Substitutions in a minibinder against Very short patch repair endonuclease

Target sequence: MADRLTPEQRRLNMSRIRCRDTKPEFAVRRALHSMGFRYRLHVGDLPGRPDLVLPKWRCVVQVHGCFWHGHGCALFRWPATRQEFWREKIAGNVRRDRRNEAELMERGWRLVTVWECALKGRLRLHEDEFRAALAESVRSAQSQCEISSRPEPPPYEA

Starting binder sequence: MEDLRGMSMPDLLEYFDRRLDEYQELARRRGGDHRAYRRAKRLLRIVQQAMFERAQLEDAAARARQ

The two are predicted to dock like this:
């Protein structure tokens, strides 16, 4: 018990919490805005209360962190510790995502999912690639579109 | 972020569970309090990021021995 915390140190100070962890979400909003798409934030009565809604296109754009939403990509790695805790929480999130997505589509909304790996990491899309994929997805007739990183190159072999 | 860094991992996990429960309850309601929902979602994301960063630091420390 060499590092005992004081009661003050254990108390969460909400005034010090920052929203810098929404950087991928901000990048999506900036891209939509720069391309002239109109969107609304925080539409209340839709399942899962999606972050970005484009009514003209009957389209929801959601931004998912690859770890928290269980995306099978190169950016996602299980932590080395507490693996049972993480597996349980991630599995729960994935089930909730599937339920919300199904309900949104049942109500006639199209879904565009932007995965974190599309915007950060060594395989992230270039700016122009991302903008093109986003615009195409919003305009698409498909009920569900996903935007993720470039594919992992094949491993080098002798 | 300093206050979250000062929490023990068990305390941080318990705090996360409470924030997740609050978020899920508000997300389930039809036509609920949008301000409360947005606050709960923002808070949950902040805690998630803190937990992810802590996990990455632990993973990086383990890999530094290789």
């Amino acid at each position: 018990m060499a590092d005992r915390l004081t009661p003050e140190q254990r108390r969460l100070n909400m005034s010090r919490i920052r929203c810098r962890d929404t950087k991928p979400e901000f990048a999506v909003r900036r891209a939509l805005h720069s391309m002239g798409f109109r969107y609304r934030l925080h539409v209340g009565d839709l399942p899962g209360r999606p972050d970005l809604v484009l009514p003209k296109w009957r389209c929801v754009v959601q931004v998912h962190g690859c770890f928290w939403h269980g995306h099978g990509c190169a950016l996602f790695r299980w932590p080395a510790t507490r693996q049972e805790f993480w597996r349980e929480k991630i599995a729960g999130n994935v089930r909730r995502d599937r339920r919300n997505e199904a309900e949104l589509m049942e109500r006639g909304w199209r879904l565009v999912t932007v995965w974190e790996c599309a915007l950060k990491g060594r395989l992230r899309l270039h700016e122009d690639e991302f903008r093109a994929a986003l615009a195409e997805s919003v305009r698409s007739a498909q009920s569900q579109c996903e935007i993720s990183s470039r594919p992992e190159p094949p491993p080098y072999e002798a | 972020m300093e206050d979250l860094r000062g929490m023990s991992m068990p305390d941080l996990l318990e705090y996360f569970d409470r924030r997740l429960d609050e978020y899920q309850e508000l997300a389930r309601r039809r036509g609920g309090d949008h301000r409360a929902y947005r606050r709960a979602k923002r808070l949950l994301r902040i805690v998630q990021q803190a937990m992810f960063e802590r996990a990455q630091l632990e993973d990086a420390a383990a890999r530094a021995r290789q």

Every structure and every effect on binding here is a computed estimate, and none has been measured.

Trial 1. Is the binder's Arg38Leu variant a weaker or stronger partner for the target? Prediction: apparently neither. Arg38 rests against the target's His42, while leucine finds no lasting contact. The binder shifts and its Asp59 meets the target's Pro79 and Ala80, which may offset the loss. The starting design remains the running best.

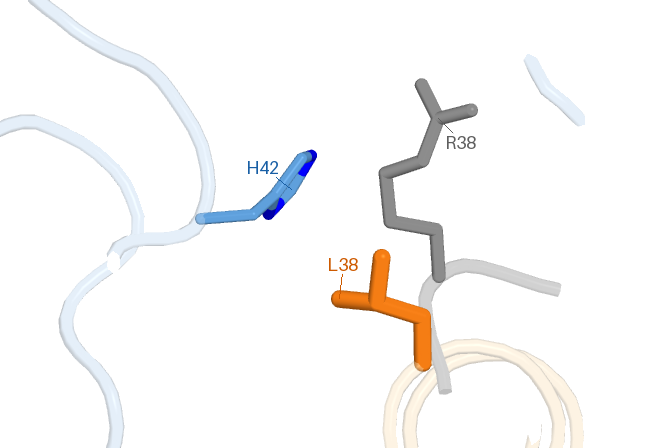
Arg38Leu beside the target's His42, with the old side chain gray, the new one orange and target residues blue. In every panel, a dashed line is a polar contact in that particular model; only those that persist from model to model count as bonds in the text.

Trial 2. Could Phe52Met weaken the interaction? Prediction: unlikely; it should stay similar. The binder moves, but methionine lies against the target's Phe67 as the ring did, suggesting that a flexible hydrophobic side chain serves equally well. The substitution is not kept.

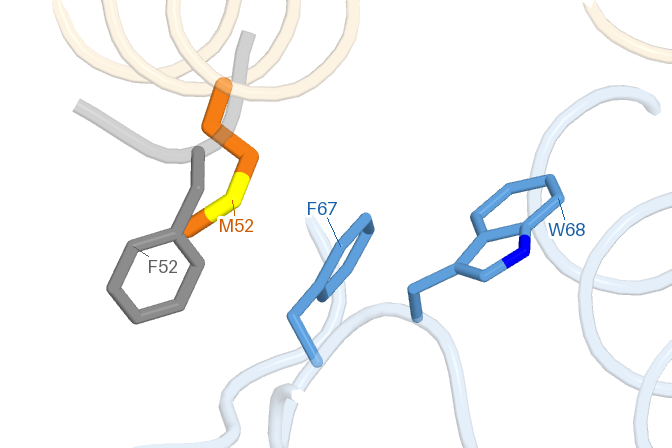
Phe52Met with the target's Phe67 and Trp68.

Trial 3. Does binding go up, go down or stay flat after Pro10Asp/Tyr37Phe/Ala55Met? Prediction: up. Pro10 had no stable contact, whereas aspartate forms a salt bridge with the target's Arg82. Phe37 gives up tyrosine's hydrogen bond to the target's Gly48 backbone but stays against its Arg49. Met55 keeps alanine's contacts with the target's Pro79 and Trp86 and also reaches Phe67. The charge pair and the fuller hydrophobic packing could both help, though their effects cannot be separated. All three substitutions enter the running best.

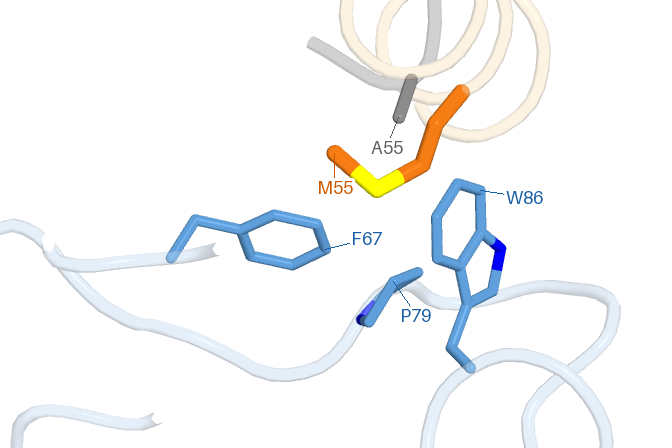
Ala55Met with the target's Phe67, Pro79 and Trp86.

Trial 4. Does Met9Ala/Ile46Gln make a weaker or stronger partner? Prediction: weaker, it appears. Met9 lay against the target's Arg82 and Ile46 against its Cys19. Neither replacement holds a contact, and the binder repositions. Shortening one hydrophobic side chain or making the other polar could account for the decline, and both are discarded.

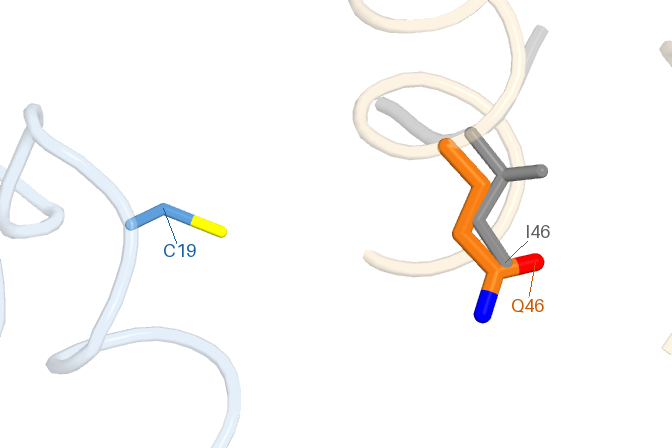
Ile46Gln near the target's Cys19.

Trial 5. Could Lys41Asn weaken the interaction? Prediction: unlikely; it should stay similar. Short, neutral asparagine loses lysine's salt bridge to the target's Asp51 and only brushes its His42. Elsewhere, the binder's Asp59 leaves the target's Ala80 and pairs with its Arg77, perhaps compensating. Lys41 stays.

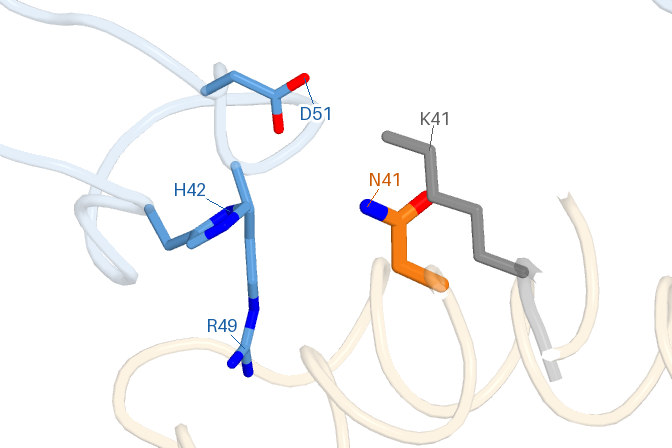
Lys41Asn with the target's His42, Arg49 and Asp51.

Trial 6. Is binding up, down or flat after Arg38Gln/Arg45His/Asp59Leu? Prediction: down. Gln38 still touches the target's His42 but lacks arginine's hydrogen bond to it. His45 loses salt bridges to the target's Glu25 and Asp51. Asp59 sat against the target's Pro79 and Ala80, hydrogen bonding to the Ala80 backbone, while leucine only grazes Ala80. As the binder shifts, its Met51 also leaves the target's Phe85 and its Glu58 leaves Arg82. The combined losses probably explain the result, and the set is dropped.

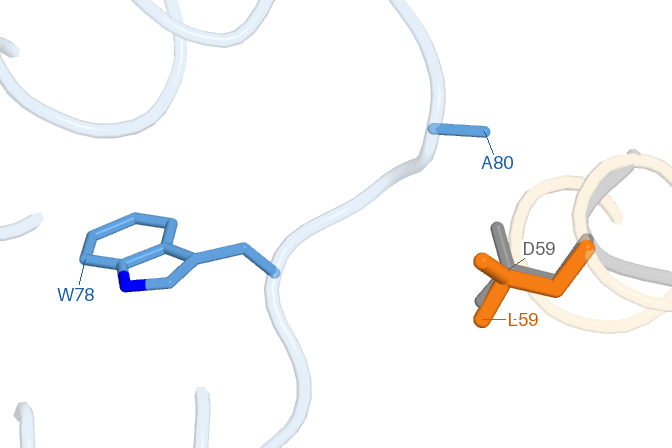
Asp59Leu with the target's Trp78 and Ala80, the old binder superimposed on the new pose.

Trial 7. Is the Ile46Ala variant a weaker or stronger partner? Prediction: apparently neither. Alanine loses isoleucine's contact with the target's Cys19 and the binder moves, so that contact seems dispensable. The decline in trial 4 therefore more likely came from Met9Ala, or from glutamine in particular. The running best is unchanged.

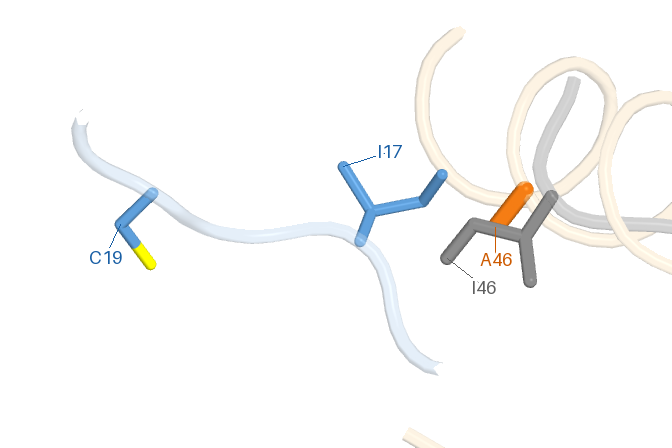
Ile46Ala near the target's Ile17 and Cys19.

Trial 8. Could Arg28Tyr/His34Leu weaken the interaction? Prediction: unlikely; it should strengthen it. Arg28 had no lasting partner, but tyrosine lies on the target's Pro47 and Gly48, a loop segment that suits a flat ring. His34 only skimmed the target's His42, Gly44 and Arg49, whereas leucine settles against His42. The binder's Ala27 also meets the target's Gly48. A closer fit to this loop is the likely benefit, and the pair is carried forward.

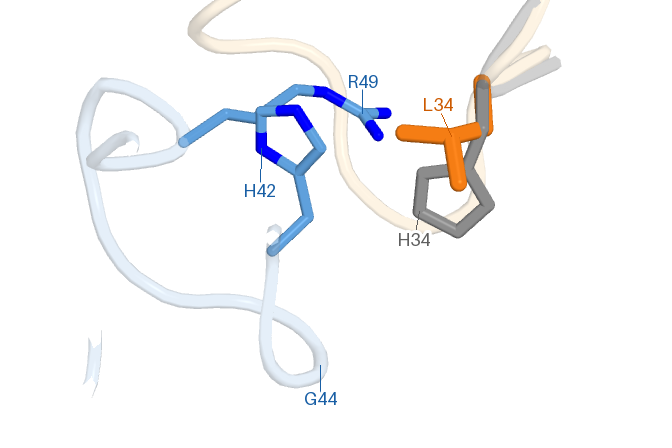
His34Leu with the target's His42, Gly44 and Arg49.

Trial 9. Does binding rise, fall or stay flat after Arg30Lys/Phe52Leu? Prediction: flat. Lysine loses arginine's salt bridge to the target's Asp45 and remains near the like charge of its Arg107. Leucine keeps the contact with the target's Phe67 and adds Trp68, while the shifted binder's Ile46 leaves the target's Cys19. Gains and losses may cancel, and neither substitution is kept.

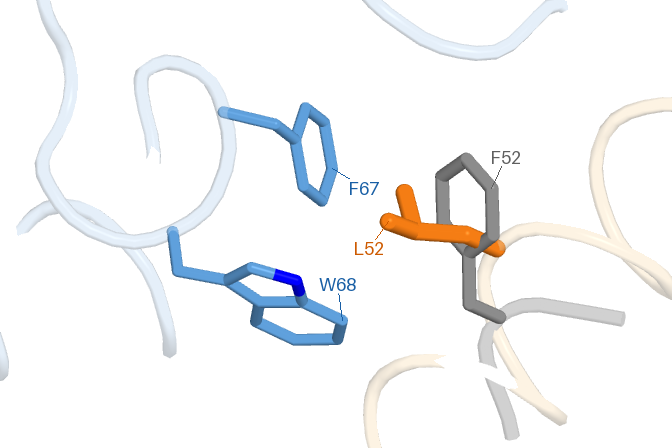
Phe52Leu with the target's Phe67 and Trp68.

Trial 10. Does Phe16His give a weaker or stronger partner? Prediction: stronger, it appears. Phenylalanine touched the target's Trp68 and Lys89, and histidine keeps only Trp68. The binder's Gln24 leaves the target's Arg96, but new hydrogen bonds involving the backbone link binder Gly32 to target Arg49 and binder Gln48 to target Trp68. The smaller, more polar ring may let the binder seat better, although its own contacts do not explain the gain. His16 joins the running best.

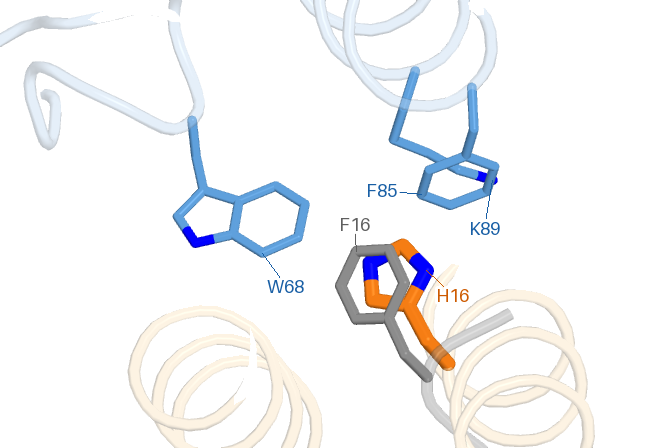
Phe16His with the target's Trp68, Phe85 and Lys89.

Trial 11. Could Ala27Ser/Phe37Tyr/Gln48Trp weaken the interaction? Prediction: yes, it likely weakens it greatly. Ala27 made backbone-to-backbone hydrogen bonds with the target's Gly48 and Arg49, which serine scarcely reaches. Tyr37 bonds to that backbone but loses phenylalanine's contact with the target's His42. Trp48 touches the target's Trp68 and Asn93 without glutamine's hydrogen bond to Trp68. The binder shifts, and its His16, Tyr28 and Gly32 all lose contacts. The bulky tryptophan may displace it, but no substitution is tested alone, and all are discarded.

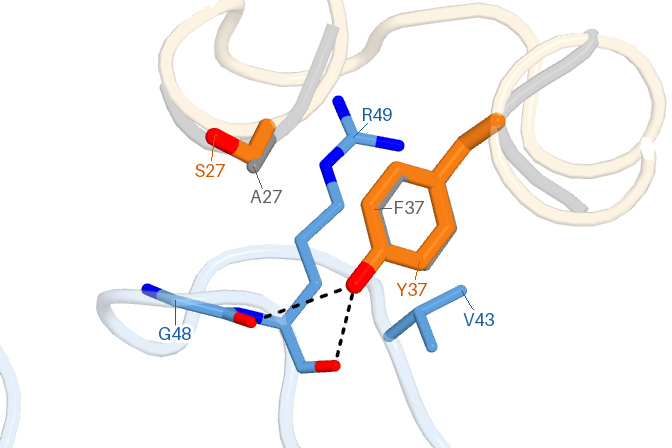
Phe37Tyr and Ala27Ser with the target's Val43, Gly48 and Arg49, the old binder superimposed on the new pose.

Trial 12. Is binding up, down or flat after Arg29His/Phe37Ala? Prediction: down. His29 preserves arginine's backbone hydrogen bond to the target's Arg49. Ala37 still meets Arg49 but no longer reaches the target's His42, and the repositioned binder loses its Gly32 hydrogen bond. Removing the ring seems the likelier cause, though histidine may contribute. The pair is dropped.

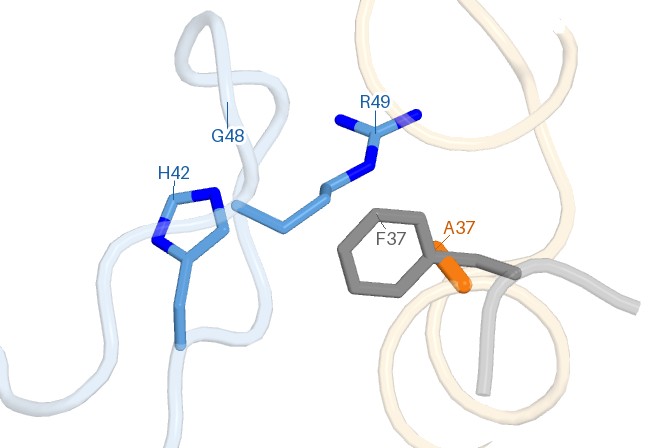
Phe37Ala with the target's His42, Gly48 and Arg49.

Trial 13. Is the Gly31Ala/Phe37Gly/Gln48Ile variant a weaker or stronger partner? Prediction: much weaker, it appears. Ala31 loses glycine's faint touch on the target's Arg49, and Gly37 loses the ring's contacts with both His42 and Arg49. Ile48 stays against the target's Trp68 without the hydrogen bond. The binder moves, breaking its Gly32 hydrogen bond and the contact between its Met51 and the target's Trp86. Both large declines so far replace Phe37 and Gln48 together, which suggests that one or both help position the binder. The running best stands.

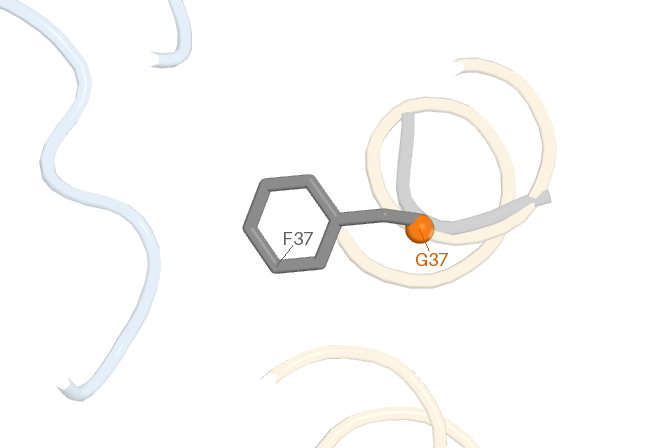
Phe37Gly, with the old binder superimposed on the new pose and no target residue near enough to draw.

Trial 14. Could Leu13Gly/Phe52Tyr weaken the interaction? Prediction: unlikely; it should strengthen it. Leu13 rested on the target's Phe85, while glycine only grazes Phe85 and Lys89. Tyr52 meets the target's Phe67 as before. The binder's Arg29 loses its hydrogen bond, but its Met9 now reaches the target's Phe85, and its Leu20 and Gln24 reach Arg96. Removing leucine's bulk may let the first helix settle closer, though the tyrosine could also matter. Both substitutions are carried forward.

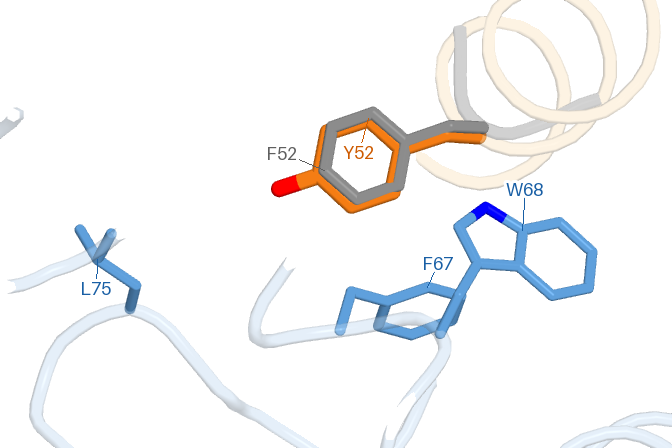
Phe52Tyr with the target's Phe67, Trp68 and Leu75.

Trial 15. Does binding rise, fall or stay flat after Ala27Arg/Tyr52Phe? Prediction: flat. Despite a shift, Arg27 remains hydrogen bonded to the backbone of the target's Gly48 and Arg49, as alanine was, and Phe52 stays on its Phe67. The tyrosine hydroxyl thus seems unnecessary, pointing toward Gly13 in the previous gain, unless Arg27 masks a loss. Neither substitution is kept.

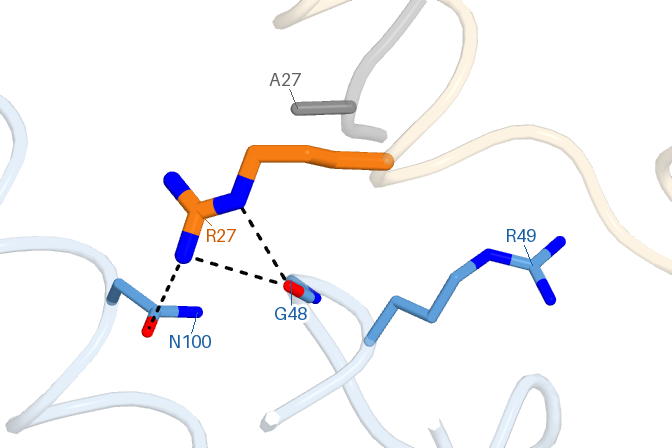
Ala27Arg with the target's Gly48, Arg49 and Asn100.

Trial 16. Does Arg45His make a weaker or stronger partner? Prediction: apparently neither. Histidine gives up the salt bridge to the target's Glu25 and only brushes Thr22 and Glu25. The binder's Lys41 also pairs with Glu25, perhaps making this arginine redundant. That casts suspicion on the other substitutions in trial 6, although the binder has changed since. Arg45 stays.

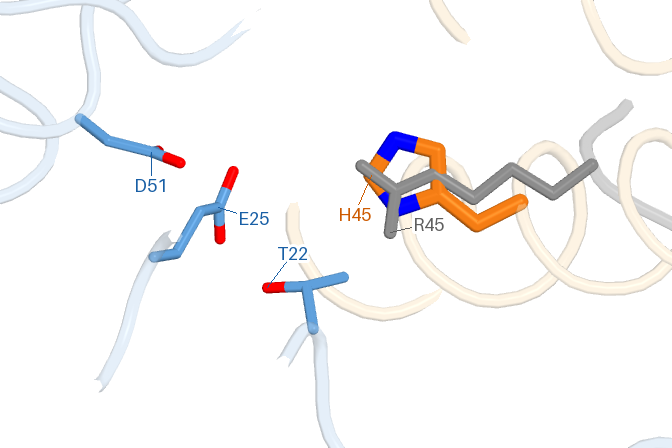
Arg45His with the target's Thr22, Glu25 and Asp51.

Trial 17. Could Gly13Ser/Tyr23Asp weaken the interaction? Prediction: yes, it likely weakens it. Serine touches the target's Phe85 more fully than glycine and hydrogen bonds to its Lys89, while Asp23 loses tyrosine's slight contact with the target's Gly48. The binder gains contacts with the target's Asn100 and Glu103, but its Ala27 loses the backbone bond to Arg49 and its Lys41 the salt bridge to Glu25. These indirect losses may outweigh the gains, and the pair is discarded.

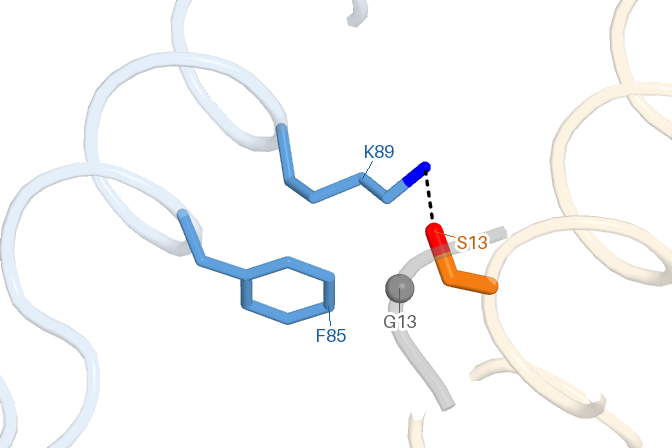
Gly13Ser with the target's Phe85 and Lys89.

The overall best comes from trial 14 and carries Pro10Asp/Leu13Gly/Phe16His/Arg28Tyr/His34Leu/Tyr37Phe/Phe52Tyr/Ala55Met. It is predicted to bind far better than the start, with a confidently modelled interface.

Final binder sequence: MEDLRGMSMDDLGEYHDRRLDEYQELAYRRGGDLRAFRRAKRLLRIVQQAMYERMQLEDAAARARQ

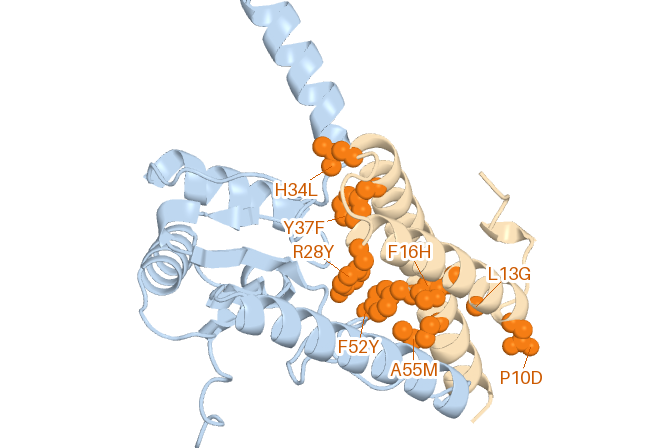
The whole final complex, with the target pale blue, the binder pale orange and side chains that differ from the start as orange spheres.

The predictions favor a binder that covers two regions of this target. Along the target's loop from His42 to Arg49, they favor binder Tyr28, Leu34 and Phe37 for packing, with backbone hydrogen bonds from positions 26, 27 and 32. Over the target's Phe67, Trp68, Pro79, Phe85 and Trp86, they favor methionines at binder positions 9, 51 and 55, histidine at 16, glutamine at 48 and a sizeable hydrophobic or aromatic side chain at 52, with glycine at 13 apparently leaving room.

Around these regions, the best model pairs binder Asp10 and Glu58 with target Arg82 and binder Asp17 with target Lys89, while binder Asp59 hydrogen bonds to target Ala80 and Thr81. Binder positions 38, 41, 45 and 46 each tolerate the loss of a contact on its own. The predictions disfavor replacing Phe37, especially along with Gln48, stripping several polar contacts at once, and gaining side-chain contacts at the expense of backbone bonds to the target's Gly48 and Arg49, though each of these cautions rests on substitutions made in combination.